The target is an Hpt (histidine phosphotransfer) domain-containing protein from Polaromonas. Its site is a largely helical surface where nonpolar side chains lie among polar and charged ones.

Target sequence: MSRSRLELLQFMEAQRADYRRTLPEKMTQIEALWHDAQQAGEAPDKLGALERLAHSLHGTAGTYGFRDLSHAGHALELAVRALMDAGAAPTGAQQLQITQAINAVRLSLPSQSPLTLP

Starting 71-residue binder: SLEKIEEILNIAEEAIKNGEVDDKIIRKIHEALMYLQSLAKAAEASGNEPLRDEAFRLLKYAFRLARKIFD

The binder's second and third helices initially cover the target's Leu8, Phe11 and Met12, reaching Arg5 on one side and Thr63 and Tyr64 on the other. All structures and effects come from computation, not experiment. Each round makes substitutions in the baseline, the best binder so far.

## Round 1: L59D+R67I

The binder bearing L59D+R67I is predicted to hold the target about as well as the baseline, which stays. Position 59 only grazes the target with either residue, and Ile67 loosens a contact with the target's Met12, so little packing appears to be at stake.

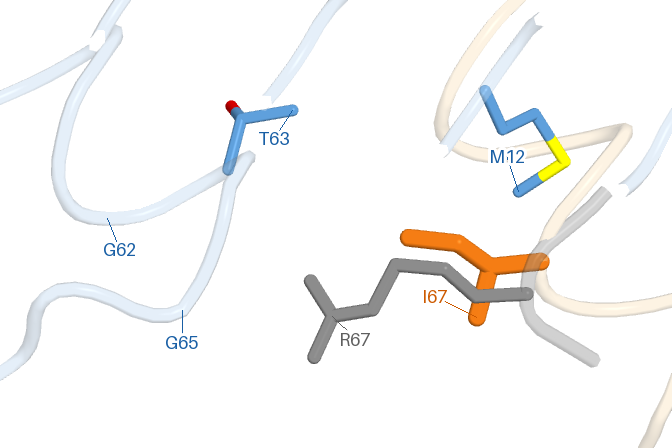
R67I near the target's Met12, Gly62 and Thr63, with the old side chain gray, the new one orange and target residues blue. Each close-up shows one of several predicted models, with close polar atoms joined by dashes; only those that persist from model to model count as bonds in the text.

## Round 2: L33G

Following L33G, predicted binding is stronger, and this becomes the baseline. Leu33 rests on the target's Phe11, which glycine scarcely reaches. The binder's Leu59 now packs on that ring, and its Gln37 hydrogen-bonds to the target's Asp18. Removing the side chain probably lets the helices seat better.

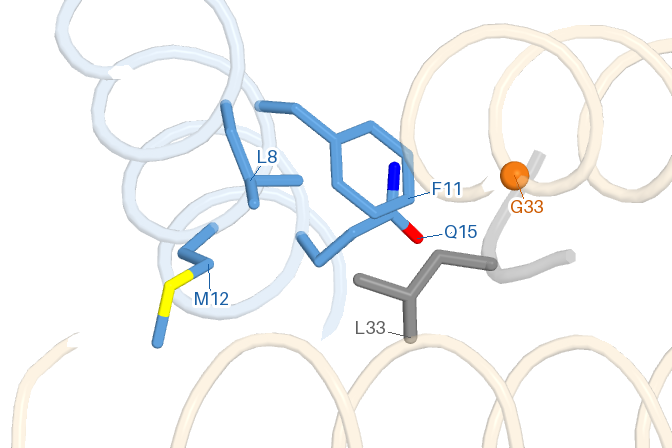
L33G beside the target's Leu8, Phe11, Met12 and Gln15.

## Round 3: I26V+F70L

The I26V+F70L variant is computed to bind worse and is dropped. Val26 keeps isoleucine's contacts, but Leu70 misses the target's Met12, and the binder's Gln37 loses its hydrogen bonds. Reduced nonpolar coverage at 70 is a plausible, unisolated cause.

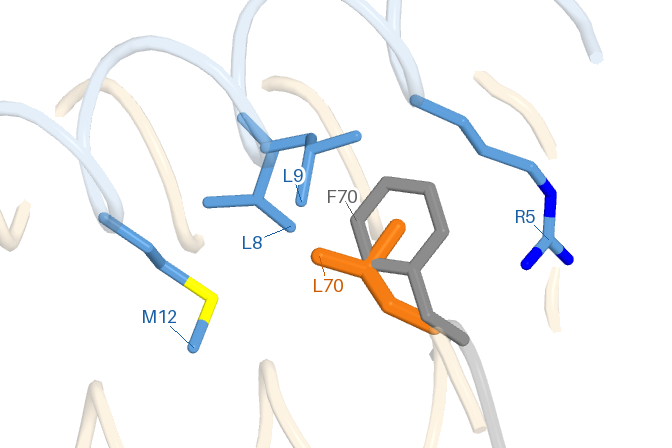
F70L among the target's Arg5, Leu8, Leu9 and Met12.

## Round 4: H30F+F63L

The H30F+F63L change is roughly neutral for predicted binding and is not adopted. Phe30 covers the same target residues as histidine: Glu7, Leu8 and Phe11. Leu63 gives up the target's Arg16 and Thr63 but picks up Phe11, so gains and losses may cancel.

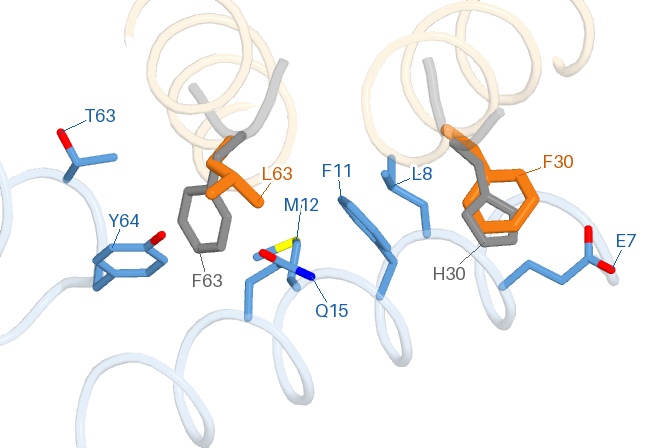
H30F and F63L with the target's Glu7, Leu8, Phe11, Met12 and Tyr64.

## Round 5: I26P+I29V+A66L

With I26P+I29V+A66L, the binder is expected to attach far worse than the baseline, which stands. All three original residues lie near the target's Leu8, but the variant yields no reliable bound structure. Proline could disturb the helix, or leucine could crowd the interface.

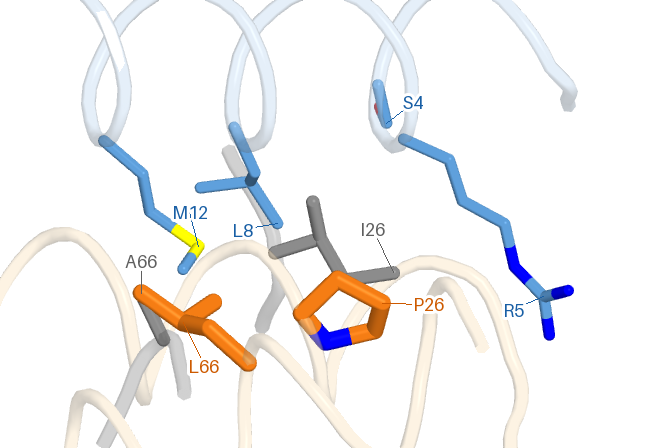
I26P and A66L near the target's Ser4, Arg5, Leu8 and Met12.

## Round 6: I26V+E49D+F56N

After I26V+E49D+F56N, modelled binding strengthens, and all three are carried forward. Val26 still packs on the target's Ser4, Arg5 and Leu8. Position 49 makes no lasting contact before or after, and Asn56 gives up phenylalanine's contact with the target's Thr60. These contacts do not explain the gain.

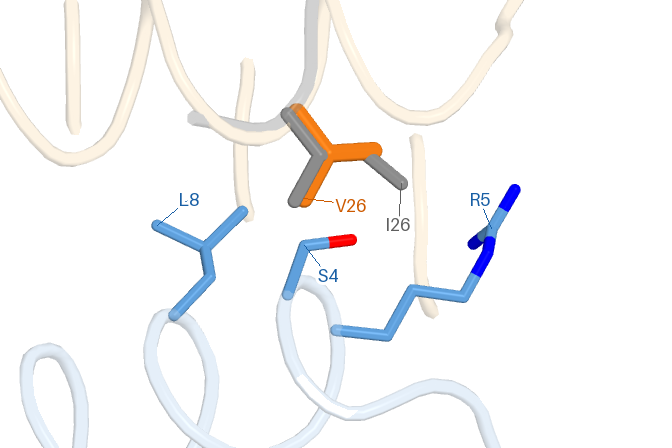
I26V against the target's Ser4, Arg5 and Leu8.

## Round 7: K60S

The K60S variant is predicted to bind far worse and is discarded. Lys60 hydrogen-bonds to the target's Thr60 and packs on Thr63, whereas serine engages only Thr63. The binder's Gln37 also loses both hydrogen bonds, suggesting that lysine's reach helps position the wider interface.

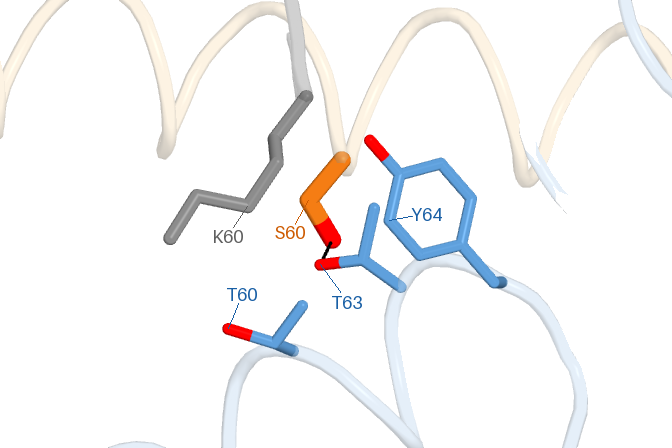
K60S beside the target's Thr60, Thr63 and Tyr64.

## Round 8: K60T+F70Y

The K60T+F70Y change severely hurts computed binding, so the baseline remains. Threonine, short like serine, misses the target's Thr60. Tyr70 gains a hydrogen bond to the backbone of the target's Arg5 but loses Leu9. Given round 7, losing lysine may be explanation enough.

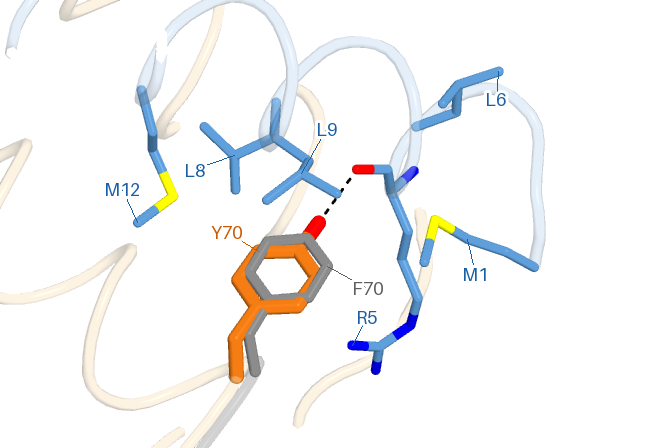
F70Y with the target's Arg5, Leu8, Leu9 and Met12.

## Round 9: A66L+R67N

The binder bearing A66L+R67N is modelled to hold far worse and is set aside. Leu66 adds the target's Phe11 to alanine's contacts, but the binder's Asp23, Val26 and Ile29 each lose one, as if wedged away. Asn67 eases a possible repulsion from the target's Arg16 yet forfeits arginine's hydrogen bonds to the backbone of Gly62 and Thr63. Either substitution could be responsible.

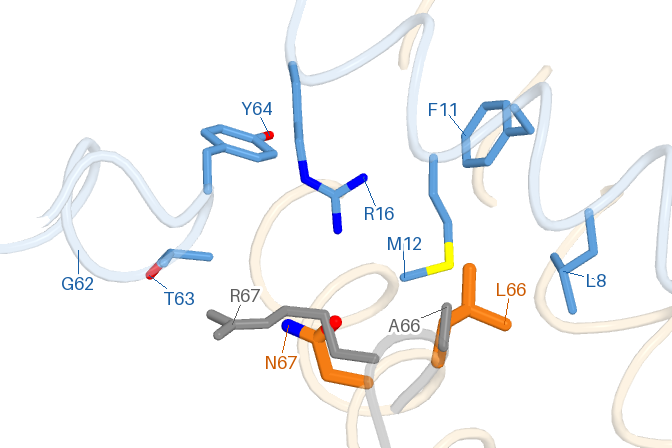
A66L and R67N near the target's Leu8, Phe11, Met12, Arg16, Gly62 and Thr63.

## Round 10: R52E

Following R52E, predicted binding is about as strong as before, and the baseline is kept. Arg52 has no stable partner, whereas glutamate hydrogen-bonds to the target's Ser56. The binder's Glu44 also bonds to Ser56 and forms a salt bridge with the target's Lys26. Losing the binder's Gln37 hydrogen bonds and Leu59 packing may offset these gains.

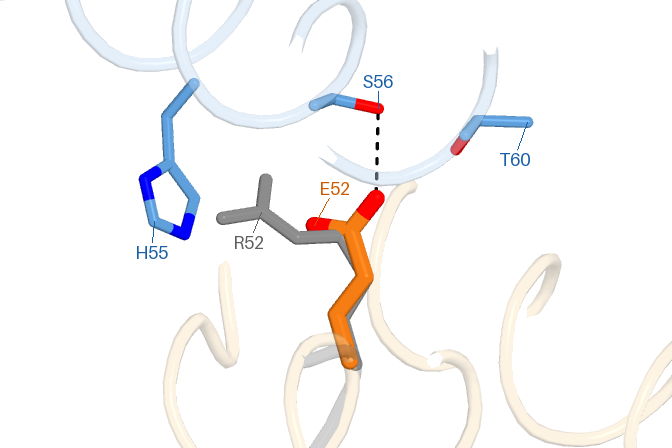
R52E near the target's His55, Ser56 and Thr60, with the old binder laid onto the new pose.

## Round 11: Q37I

The Q37I variant is computed to bind worse and is not retained. Glutamine hydrogen-bonds to the target's Gln15 and Asp18; isoleucine instead packs on Phe11 and Gln15. The binder's Leu59 leaves Phe11 and its Lys60 loses a hydrogen bond, losses that the new packing apparently fails to repay.

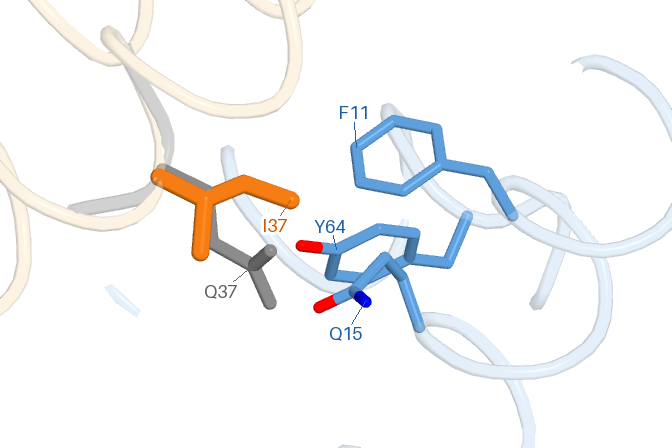
Q37I by the target's Phe11, Gln15 and Tyr64, with the old binder laid onto the new pose.

## Round 12: F63M+A66Y

The F63M+A66Y change greatly weakens predicted binding and is dropped. Met63 loses the ring's contacts with the target's Arg16 and Thr63. Tyr66 reaches only alanine's partners, the target's Leu8 and Met12, while the binder's Asp23 and Gln37 lose hydrogen bonds. Crowding at 66 would fit rounds 5 and 9, though it is never tested alone.

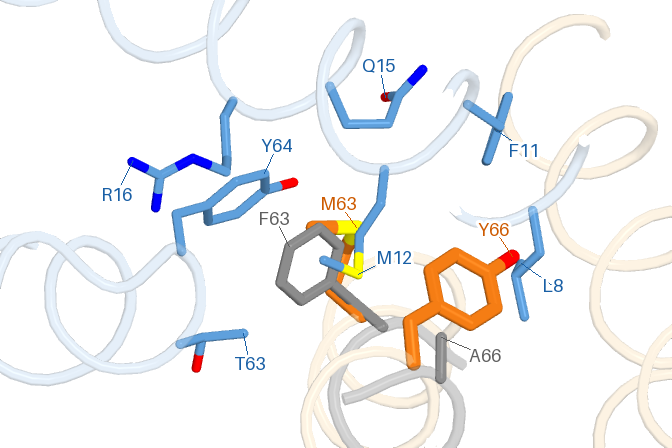
F63M and A66Y with the target's Leu8, Met12, Gln15, Arg16, Thr63 and Tyr64.

## Round 13: G33L

With G33L, the binder is expected to hold far worse than the baseline, so glycine stays. Leucine regains the target's Phe11, but the binder's Leu59 loses that ring, its Ile29 loses Leu8, and its Gln37 loses Asp18. This reversal of round 2 supports the inference that bulk here obstructs a closer fit.

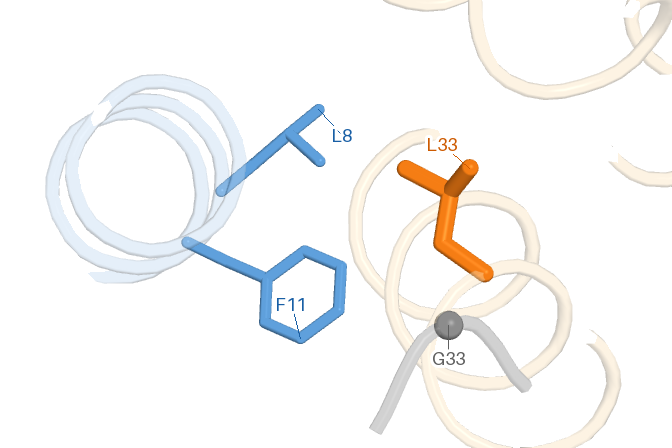
G33L beside the target's Leu8 and Phe11.

## Round 14: L59M+F63D

After L59M+F63D, modelled binding is far weaker, and the baseline stands. Met59 only brushes the target's Phe11, where leucine packs. Asp63 largely abandons phenylalanine's patch around the target's Met12 and Tyr64. A short, charged side chain probably suits that surface poorly, although both substitutions may contribute.

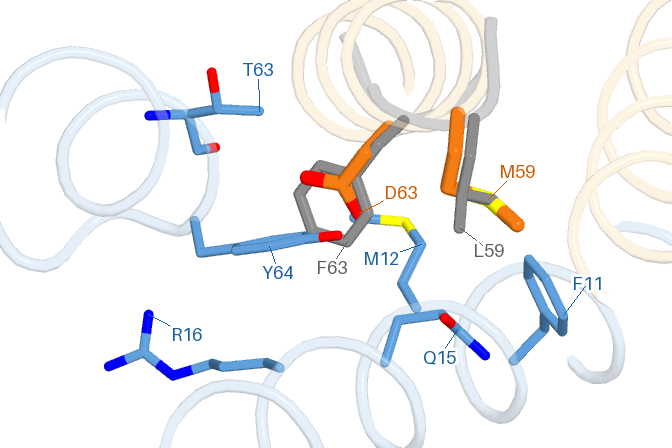
L59M and F63D near the target's Phe11, Met12, Thr63 and Tyr64.

## Round 15: D23A+K41F+L59A

The D23A+K41F+L59A variant is predicted to bind worse and is discarded. Ala23 cannot make aspartate's hydrogen bond to the target's Ser4, and Phe41 finds no partner where lysine skims Asp18. The target's Phe11 loses packing from binder positions 59 and 30, gaining only Ala62. The cost may be shared.

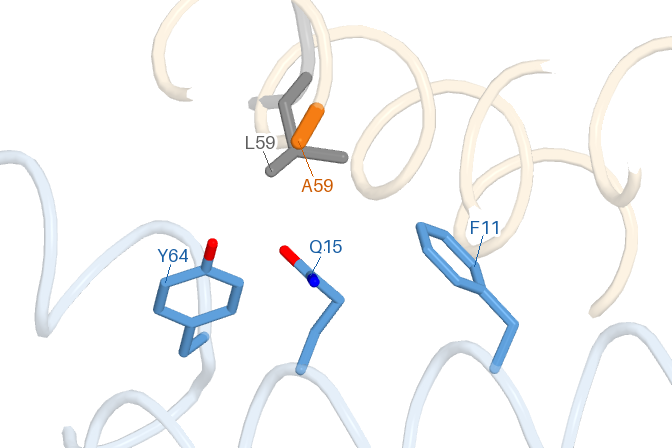
L59A with the target's Phe11, Gln15 and Tyr64.

## Round 16: Q37V+R52E

The Q37V+R52E change helps predicted binding and becomes the baseline. Val37 trades glutamine's hydrogen bonds for packing on the target's Gln15. Glu52 hydrogen-bonds to the target's Ser56 and Thr60, and the binder's Glu44 again engages Lys26 and Ser56.

Since R52E alone is neutral, valine makes the difference, at least alongside Glu52. Smaller than isoleucine and clear of the target's Phe11, it may better suit this arrangement. The binder's Lys60 loses its hydrogen bond here, so that bond alone is unlikely to explain round 7.

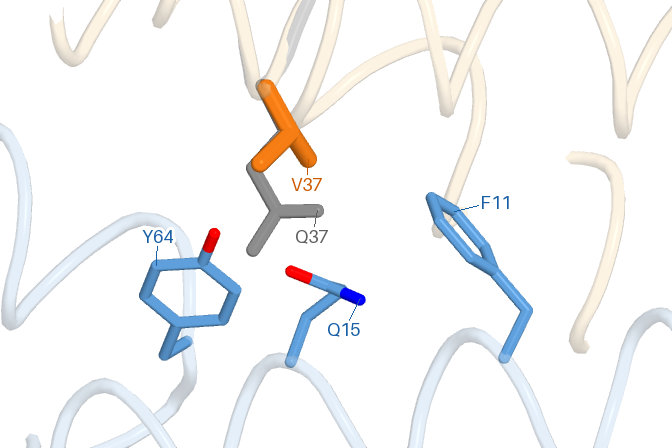
Q37V by the target's Phe11, Gln15 and Tyr64, with the old binder laid onto the new pose.

## Round 17: G33A+L59K+F63M

The binder bearing G33A+L59K+F63M is computed to attach far worse and is not kept. Ala33 presses on the target's Phe11, and Lys59 retains leucine's contact with its Thr63. Met63 keeps the target's Met12 but loses Thr63 and Tyr64, while the binder's Glu52 and Asn56 lose hydrogen bonds to Thr60. Crowding at 33 and lost aromatic packing are both plausible causes.

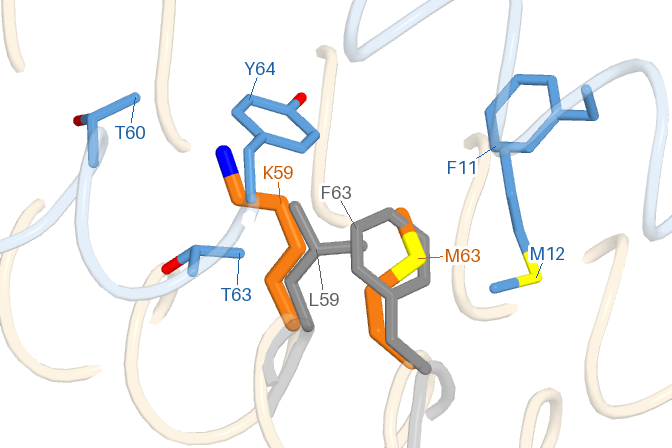
L59K and F63M with the target's Phe11, Met12, Thr60, Thr63 and Tyr64.

## What the target favors

The best design comes from round 16 and carries I26V, L33G, Q37V, E49D, R52E and F56N. It has a confidently modelled interface and is predicted to bind far better than the start.

Final binder: SLEKIEEILNIAEEAIKNGEVDDKIVRKIHEAGMYLVSLAKAAEASGNDPLEDEANRLLKYAFRLARKIFD

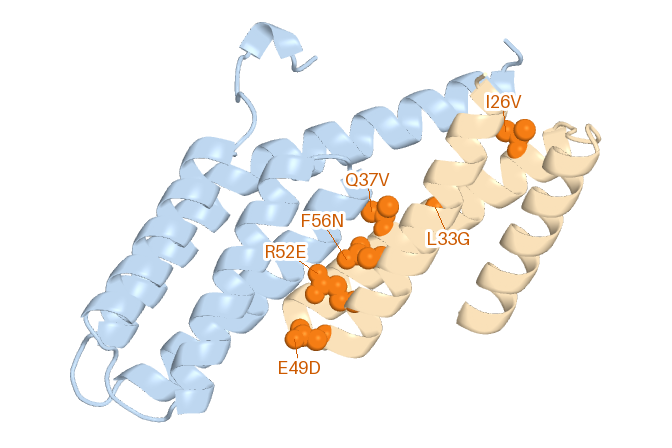
The final complex, with the target pale blue, the binder pale orange and side chains that differ from the start as orange spheres.

The predictions favor close packing over the target's Leu8, Phe11 and Met12, supplied by the binder's Val26, Ile29, His30, Met34, Phe63, Ala66 and Phe70. Large nonpolar side chains appear to suit binder positions 63 and 70, and small ones 33 and 66, with the clearest evidence for glycine at 33.

Around this core, they favor the binder's long Lys60 against the target's Thr63, and Val37 paired with Glu52. Polar binder residues complete the interface: Asp23 meets the target's Ser4, Glu44 its Lys26, Asp53 its His55, and Glu52 and Asn56 its Thr60.

The predictions disfavor leucine at 33, a short side chain at 60 and isoleucine alone at 37. Less certainly, because they appear only in combinations, bulk at 66, proline at 26 and aspartate or methionine at 63 are also best avoided.